# Designing a minibinder for the major tail protein of Pediococcus pentosaceus

Target, the major tail protein: MAEKYGFRKAITALMDKDTEQIITGADKGLSENGLFTIDASTSKGVISGAITGLAPTQTKVYGSDAVVDIIAQGTGAVSLTLAANDIPMQILGKLSGMDYDAATGAYKLGKDSKPPFSVVDLVSTDGDKHPIHFALYKGKFGPEEVSLNTNQDQVNRATDSVTFSAVNRNSDGFVYAMYVEDETHKEEDILKDIFKGYTSTPAVPASK

Starting binder: SDPPGLNEMKISFPPDEKLKRKILRLVKELFGDNYEEYEYFDKEKGRIVIVVDAYMPKKEFMRIVNEFIRRLKQ

This is the structural model for those sequences.
């Protein structure tokens, strides 16, 4: 069965691997408050998101002296394939660990580049249901696959497809969660739980 | 195919500094520079936990894990 829920937007932030707090600021983070949103409210936003491997399989093994306990989790245990349009190059570069060369304006990926940790929230559309957040608490985006298409009248030409590999947060052991927005559990409070250290800052002027 | 992704190995053991040094040396020998590592203490079980995160294909990671286990037995 294909994903039943519509896909409204994806929200992501870089995170510190040790504190598991998001990284804020336009220089080191994805934005001043740390969050970057890919919005599907236009034809240019998100295309699809698929989370797989939610039935995790771990192999417990013992070491040579019988007191060592080893648990290994390979890629694909929990992963996301995200297809989206118009992700800014600066954001893609930060998510995939590219080096920005200010002299040339280039985003460079080399053999020593390493993607940082990040956190991802996939938000459903609000059809006749409350929005649902599908969160992956800690992981890394891999290099994007670039697909260039011949076009005639399209506004957004590049389609970005990236894969996110998730691990459990060390702080609480969780990898994935579903949150349902309702009168008691509002989006802002959900975002504060997904994005540790997030503090809300109005993106638009107050309604006065 | 076997695309690269984030793999994780958790190594749990009693507080034993000689064993910890052996484990950390072996991790470095087998993963080279292609890993990130961190440590915490599991208070409920009284054990040190070393977490090794490596971005690589799953098959390659599991081969390294199996070699780690083999060498740890030595």
């Amino acid at each position: 069965m294909a994903e039943k829920y519509g896909f409204r937007k994806a929200i992501t932030a870089l995170m510190d691997k040790d504190t598991e707090q998001i990284i804020t600021g336009a220089d080191k983070g994805l934005s001043e408050n740390g969050l970057f949103t890919i919005d599907a409210s236009t034809s240019k936003g998100v295309i699809s998101g698929a989370i797989t491997g939610l039935a995790p399989t771990q192999t417990k093994v013992y070491g040579s002296d019988a007191v060592v306990d080893i648990i290994a989790q390979g890629t694909g245990a929990v992963s996301l394939t995200l297809a989206a349009n118009d992700i800014p190059m600066q954001i893609l570069g930060k998510l995939s660990g590219m080096d920005y060369d200010a002299a040339t304006g280039a985003y460079k990926l080399g053999k020593d580049s390493k993607p940082p940790f990040s956190v991802v929230d996939l938000v459903s559309t609000d059809g006749d249901k409350h929005p649902i957040h599908f969160a992956l608490y800690k992981g890394k985006f891999g290099p994007e696959e670039v697909s260039l298409n011949t076009n005639q009248d399209q506004v957004n030409r590049a389609t970005d497809s990236v894969t996110f590999s998730a691990v459990n947060r060390n702080s609480d052991g969780f990898v994935y969660a579903m949150y349902v927005e309702d009168e008691t559990h509002k989006e802002e409070d959900i975002l504060k739980d997904i994005f540790k250290g997030y503090t809300s800052t109005p993106a638009v002027p107050a309604s006065k | 195919s076997d695309p690269p992704g984030l793999n994780e190995m958790k190594i749990s053991f009693p507080p034993d500094e000689k064993l910890k040094r052996k484990i950390l040396r072996l991790v470095k020998e087998l993963f080279g520079d292609n890993y990130e590592e961190y440590e915490y203490f599991d208070k409920e079980k009284g054990r040190i936990v070393i977490v090794v995160d490596a971005y690589m294909p799953k098959k390659e990671f599991m081969r390294i894990v199996n070699e780690f286990i083999r060498r740890l037995k030595q």

All structures and binding changes described here are computational predictions, not experimental observations.

## The binder's first and third strands

The first candidate is L6->S, with the starting design as the reference. Binder L6 nestles among target F117, G139, K140, S165 and V167, and its backbone hydrogen-bonds to S165. Serine is flagged as probably binding more loosely than the reference. The model cannot place this binder reliably, but a small polar side chain would presumably leave leucine's partly hydrophobic pocket underfilled.

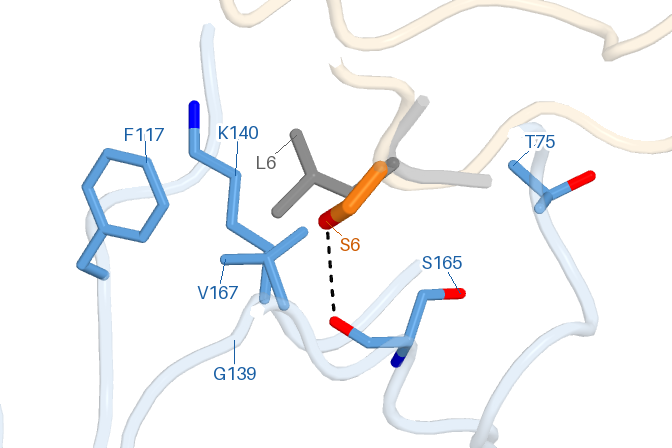
L6->S near target F117, K140, S165 and V167, with the old side chain gray, the new one orange and target residues blue. Only one of the repeated predictions is pictured each time, with dashes for its possible hydrogen bonds; the text counts only contacts that most of the models share.

Next comes E8->T/S12->T/I69->V. Binder E8 and S12 pair backbone to backbone with target Q73 and D69, and E8 also leans on target V167. In the second helix, I69 touches target V61 and I70. These mutations render the binder less potent in the prediction. The backbone pairing survives, but T8 misses V167 and V69 misses V61, so shorter reach at either position may be responsible.

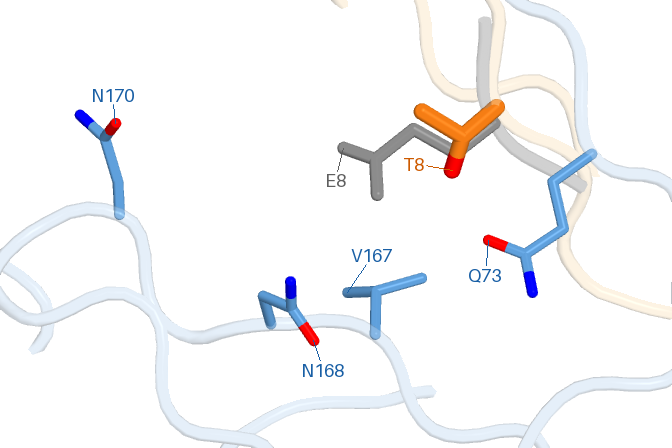
E8->T near target Q73, V167 and N168.

In D53->S/Y55->G/Q74->N, two third-strand residues change: D53, which rests against target F117, and Y55, which covers target K140 and G142. Binder Q74 has no lasting contact. Predicted binding comes out far weaker than for the reference, with no dependable pose. Removing the whole aromatic side chain at 55 is a plausible cause, though it is not tested alone.

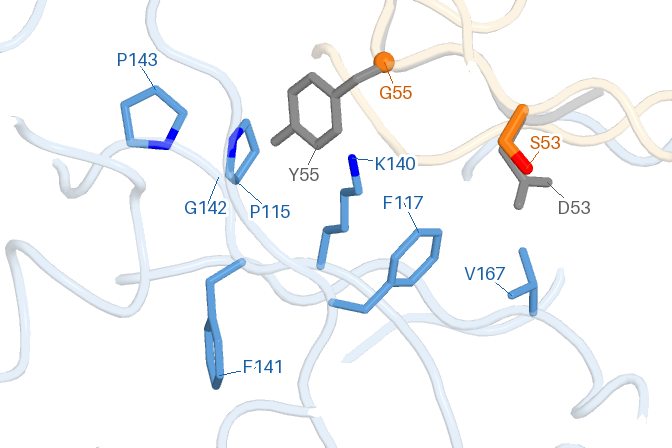
Y55->G and D53->S, laid onto the reference pose, near target F117, K140 and G142.

L6->H puts a ring where leucine meets target F117 and V167. It is flagged as probably much looser than the reference, and its placement is uncertain. Histidine has bulk, but it is flat and polar, which suggests that filling space is not enough here.

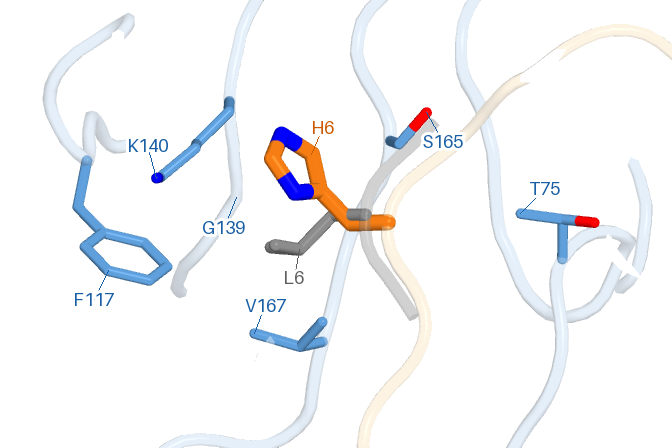
L6->H among target F117, G139, K140 and V167.

## The second helix and the target's strand edge

F68->I replaces a helix residue that lies against target I70. The mutation leaves the binder neither more nor less potent, by prediction. Isoleucine only grazes I70, and binder L72 loses touch with target V68, so these contacts appear to contribute little. The reference is kept.

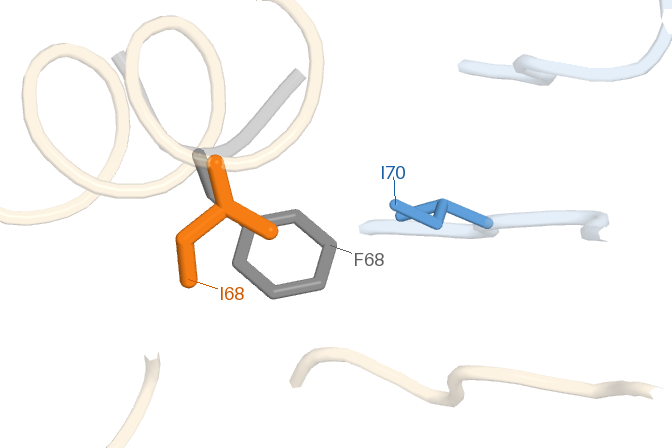
F68->I beside target I70.

M9->W/K10->L/K58->Q alters three contacts: binder M9 touches target I70, K10 pairs with the backbone of target I71, and K58 lies against target G74. Computed binding comes out far weaker, and no convincing complex forms. Tryptophan might crowd the strand pairing, but the effects cannot be separated.

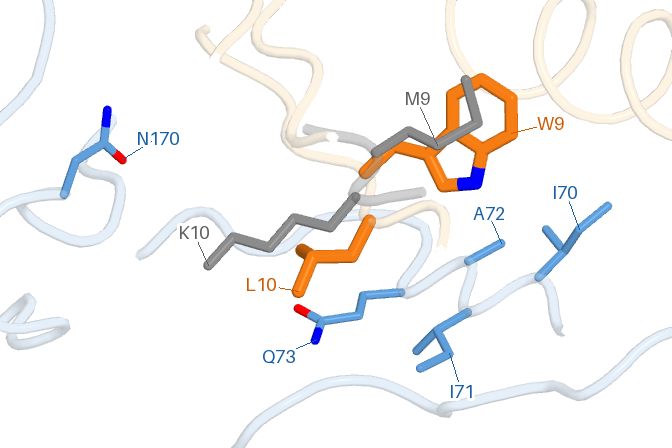
K10->L and M9->W near target I70, I71 and A72.

L72->T changes a residue whose side chain touches target V68 and whose backbone hydrogen-bonds to target S64. It is probably indistinguishable from the reference in binding, and is not carried forward. Threonine hydrogen-bonds to S64 but gives up V68, again suggesting that this hydrophobic contact is dispensable.

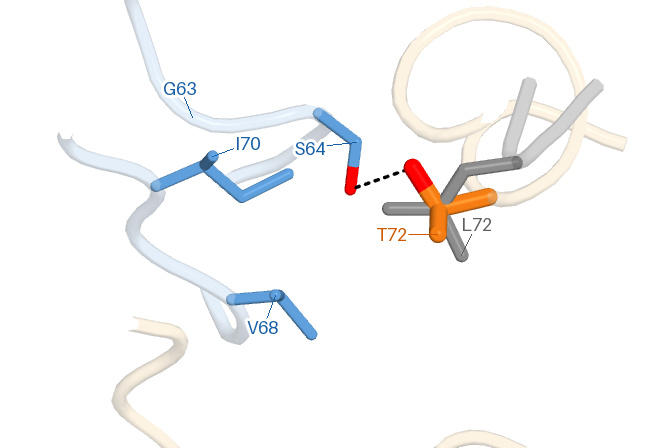
L72->T near target S64 and V68.

E8->H returns to the residue that pairs with target Q73 and leans on V167. On its own, it renders the binder far less potent in the model, which finds no reliable arrangement. A rigid ring may fit poorly where glutamate's slender, flexible chain lies.

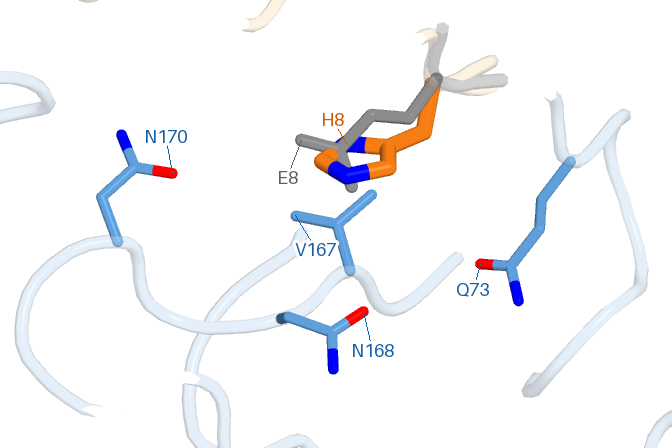
E8->H near target Q73, V167 and N168.

## Around target V167 and K140

L6->M keeps a hydrophobic side chain in the pocket lined by target F117, G139 and V167. With methionine, predicted binding comes out weaker than for the reference. M6 retains leucine's contacts except the one with G139. Together with serine and histidine, this suggests that the pocket selects for leucine's branched shape as well as its hydrophobicity.

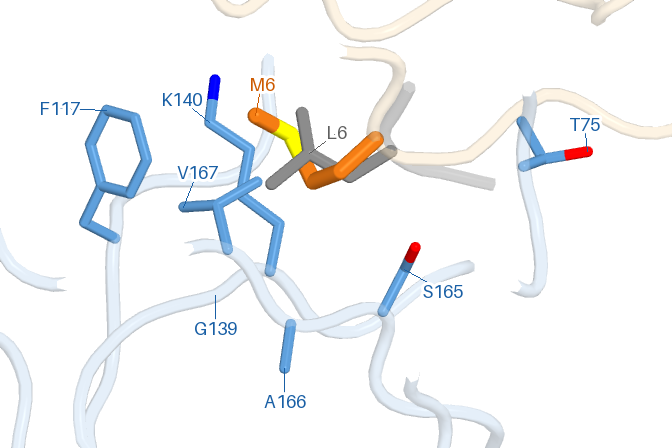
L6->M among target F117, G139, S165 and V167.

E8->M/Y40->T/F61->M changes the glutamate beside target V167 and two peripheral aromatics: Y40 brushes target N170, and F61 brushes target A72 and Q73. The candidate is flagged as probably much looser, with no trustworthy pose. Position 8 may need a polar tip, or the aromatics may support the binder's own fold.

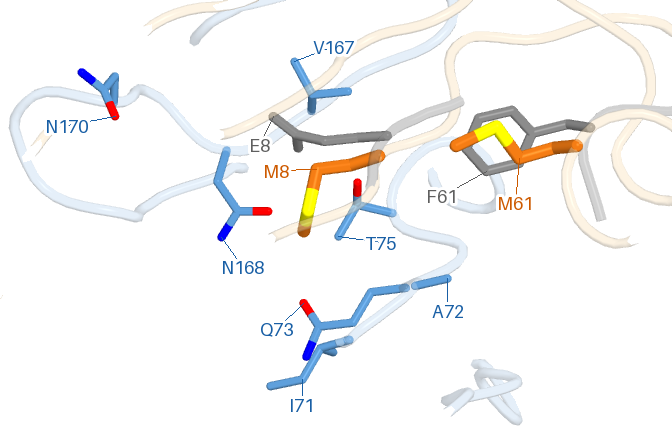
E8->M and F61->M near target A72, Q73 and V167.

E8->D/K10->E/K22->D shortens the side chain that reaches target V167 and reverses two charges. Binder K10 pairs with target I71, while K22 has no regular partner. The set is predicted to render the binder less potent. Both backbone pairings hold, but D8 falls short of V167, as T8 did, and binder L72 leaves target V68. Lost reach could explain this, as could the added negative charge.

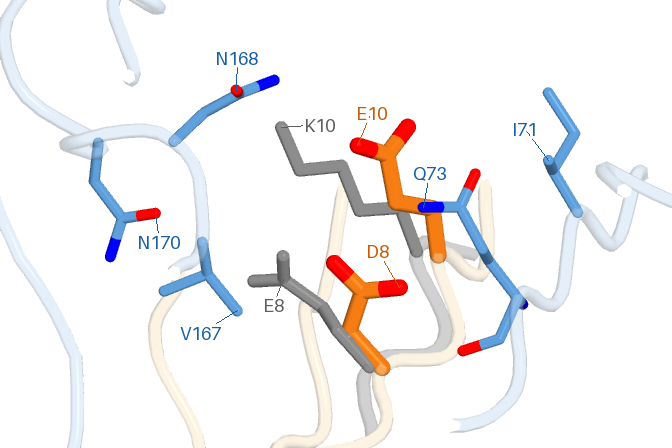
E8->D and K10->E near target I71, Q73 and V167.

In P14->N/E36->M/F61->L, the loop residue P14 touches target V67, E36 meets target K17 and forms a salt bridge with K140, and F61 skims target A72 and Q73. Modelled binding comes out far weaker, and the pose is unresolved. Methionine cannot form the salt bridge and asparagine lacks proline's rigidity, so either could contribute.

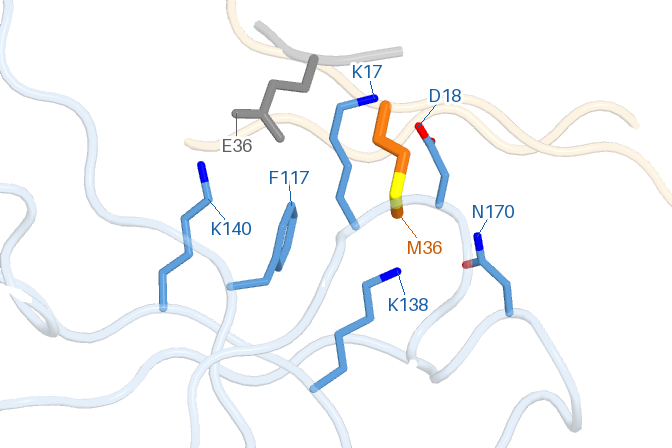
E36->M near target K17, F117 and K140.

## Helix and sheet on either side of the strand pairing

Y40->E/I69->L/K73->I changes the light contact of Y40 with target N170, the packing of I69 against target V61 and I70, and K73, which touches target S64 and hydrogen-bonds to it through the backbone. The combination is probably much looser than the reference. With no credible pose, the contacts offer no explanation.

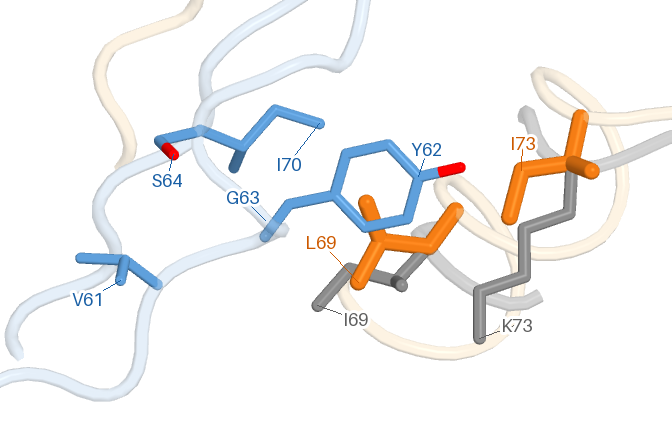
I69->L and K73->I near target V61, S64 and I70.

G5->Y/M9->F/F68->M enlarges a glycine that grazes target T75 and S165, and replaces M9 and F68, both of which touch target I70. It renders the binder less potent, according to the model. Y5 reaches target A77 and S79, F9 shifts to target A72, and M68 has no stable contact. Binder K10, E36 and Y38 find new partners, but L6 loses target G139, N7 its hydrogen bond to target T75, and Y38 its packing against target N170. The gains apparently fail to offset the disturbance around I70 and the first strand.

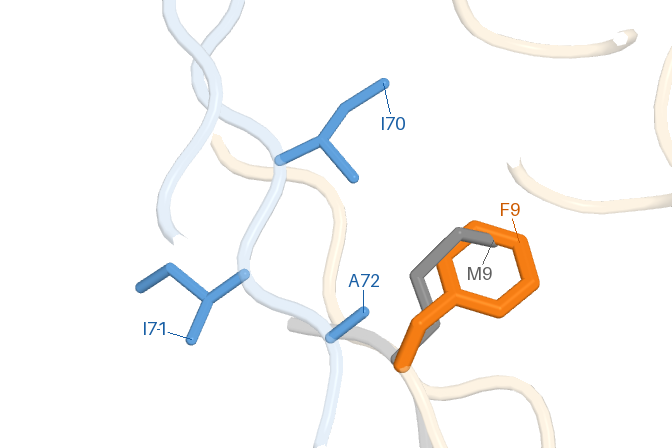
M9->F near target I70, I71 and A72.

K10->R/E36->D/Y55->W keeps each residue's chemical class. Binder K10 pairs with target I71, E36 touches target K17 and bridges to K140, and Y55 covers target K140 and G142. Predicted binding comes out stronger, and this candidate becomes the reference. R10 adds a hydrogen bond to target N170, D36 adds target F117 and a salt bridge to K114, and W55 extends to target P115. Binder D33 loses its hydrogen bond to K114. Broader aromatic cover and additional polar partners may both help, but no single mutation can be credited.

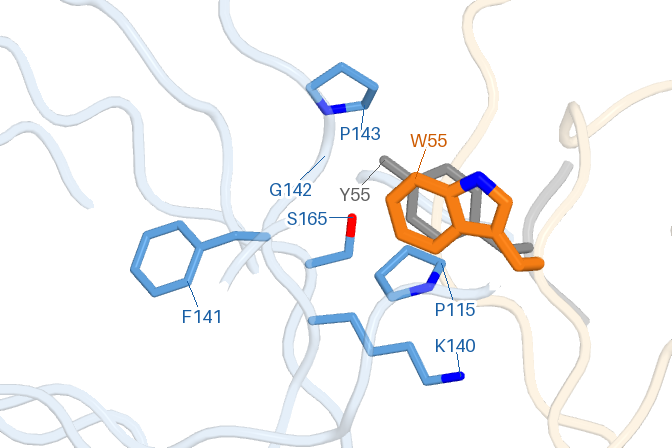
Y55->W near target P115, K140 and G142.

## The first strand and first helix

L6->I/M9->L/L19->V alters the pocket leucine, the methionine against target I70, and the first-helix leucine against target V68. It is flagged as probably looser than the new reference. I6 loses target F117 and a backbone hydrogen bond to T75, though it gains one to S165. L9 moves to target A72, V19 hardly reaches V68, and binder F61 settles against target A72 and G74. Hydrophobicity is preserved throughout, so shape and reach are the likely problem.

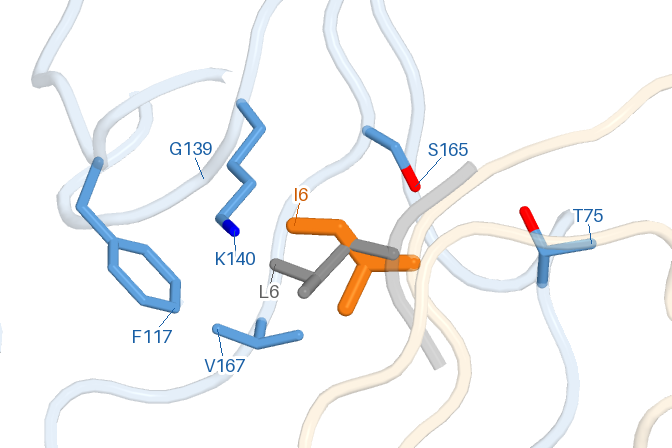
L6->I among target F117, G139, K140 and V167.

E8->Q swaps acid for amide in the residue that pairs with target Q73 and leans on V167. This renders the binder more potent in the prediction, and the mutation is carried into the reference. Q8 keeps both contacts and adds a hydrogen bond to the backbone of target N168. Elsewhere, binder L6 regains its bond to target S165, D53 bridges to target K138 and I69 meets target Y62, while the R10 bond to N170 and the D36 bridge to K114 disappear. Glutamine has glutamate's length but can also donate a hydrogen bond, which plausibly explains the gain.

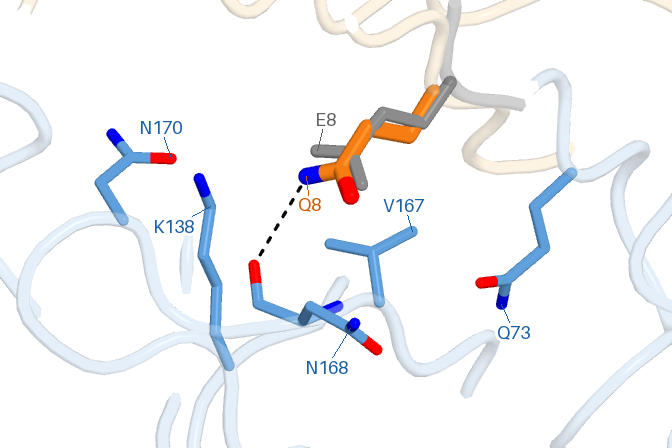
E8->Q near target Q73, V167 and N168.

L6->K/I23->A/F68->L changes the pocket leucine, an isoleucine that just reaches target V68, and the phenylalanine against target I70. Computed binding comes out far weaker than for the reference, without a reliable pose. A charge buried beside target K140 would be costly, although the smaller residues could also loosen the binder's core.

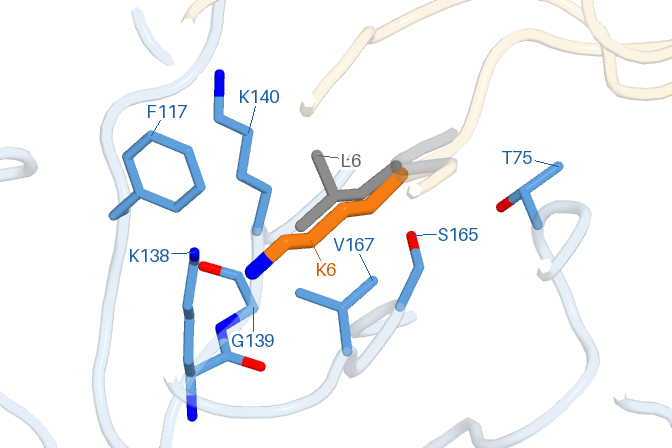
L6->K, laid onto the reference pose, near target F117, K140 and V167.

## The interface as a whole

The best design carries E8->Q/K10->R/E36->D/Y55->W. It is predicted to bind far better than the starting design, with a confidently modelled interface.

Final binder: SDPPGLNQMRISFPPDEKLKRKILRLVKELFGDNYDEYEYFDKEKGRIVIVVDAWMPKKEFMRIVNEFIRRLKQ

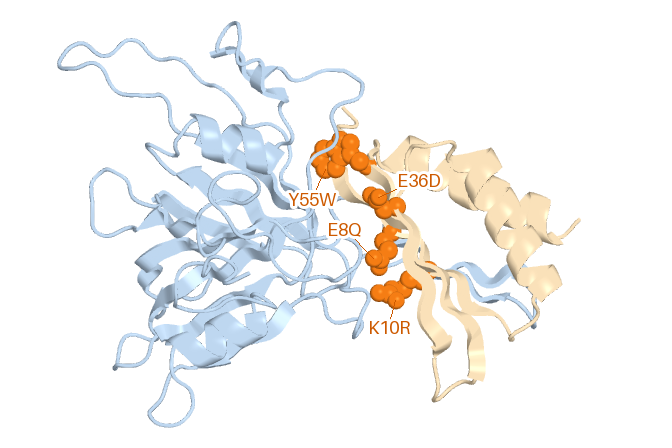
The final complex, with the target pale blue, the binder pale orange and side chains that differ from the start as orange spheres.

The predictions favor a binder strand whose positions 8, 10 and 12 pair with the backbone of target Q73, I71 and D69. At position 6 they favor leucine, fitted among target F117, G139, K140 and V167, over every replacement tried. At position 8 they favor glutamine, long enough to reach target V167 and able to hydrogen-bond to the N168 backbone.

With less certainty, since these were changed only in combination, they favor methionine at 9 against target I70, arginine at 10 reaching the target R169 backbone, and a large aromatic at 55 over target P115, K140 and G142. Aspartate at 36 sits against target K17 and F117, though its salt bridges do not persist in the final model.

The second helix covers the target's hydrophobic strand residues and tolerates isoleucine at 68 or threonine at 72. The changes to avoid, by these predictions, are polar or reshaped side chains at 6, a histidine ring or probably a shorter chain at 8, and probably the loss of the aromatic at 55.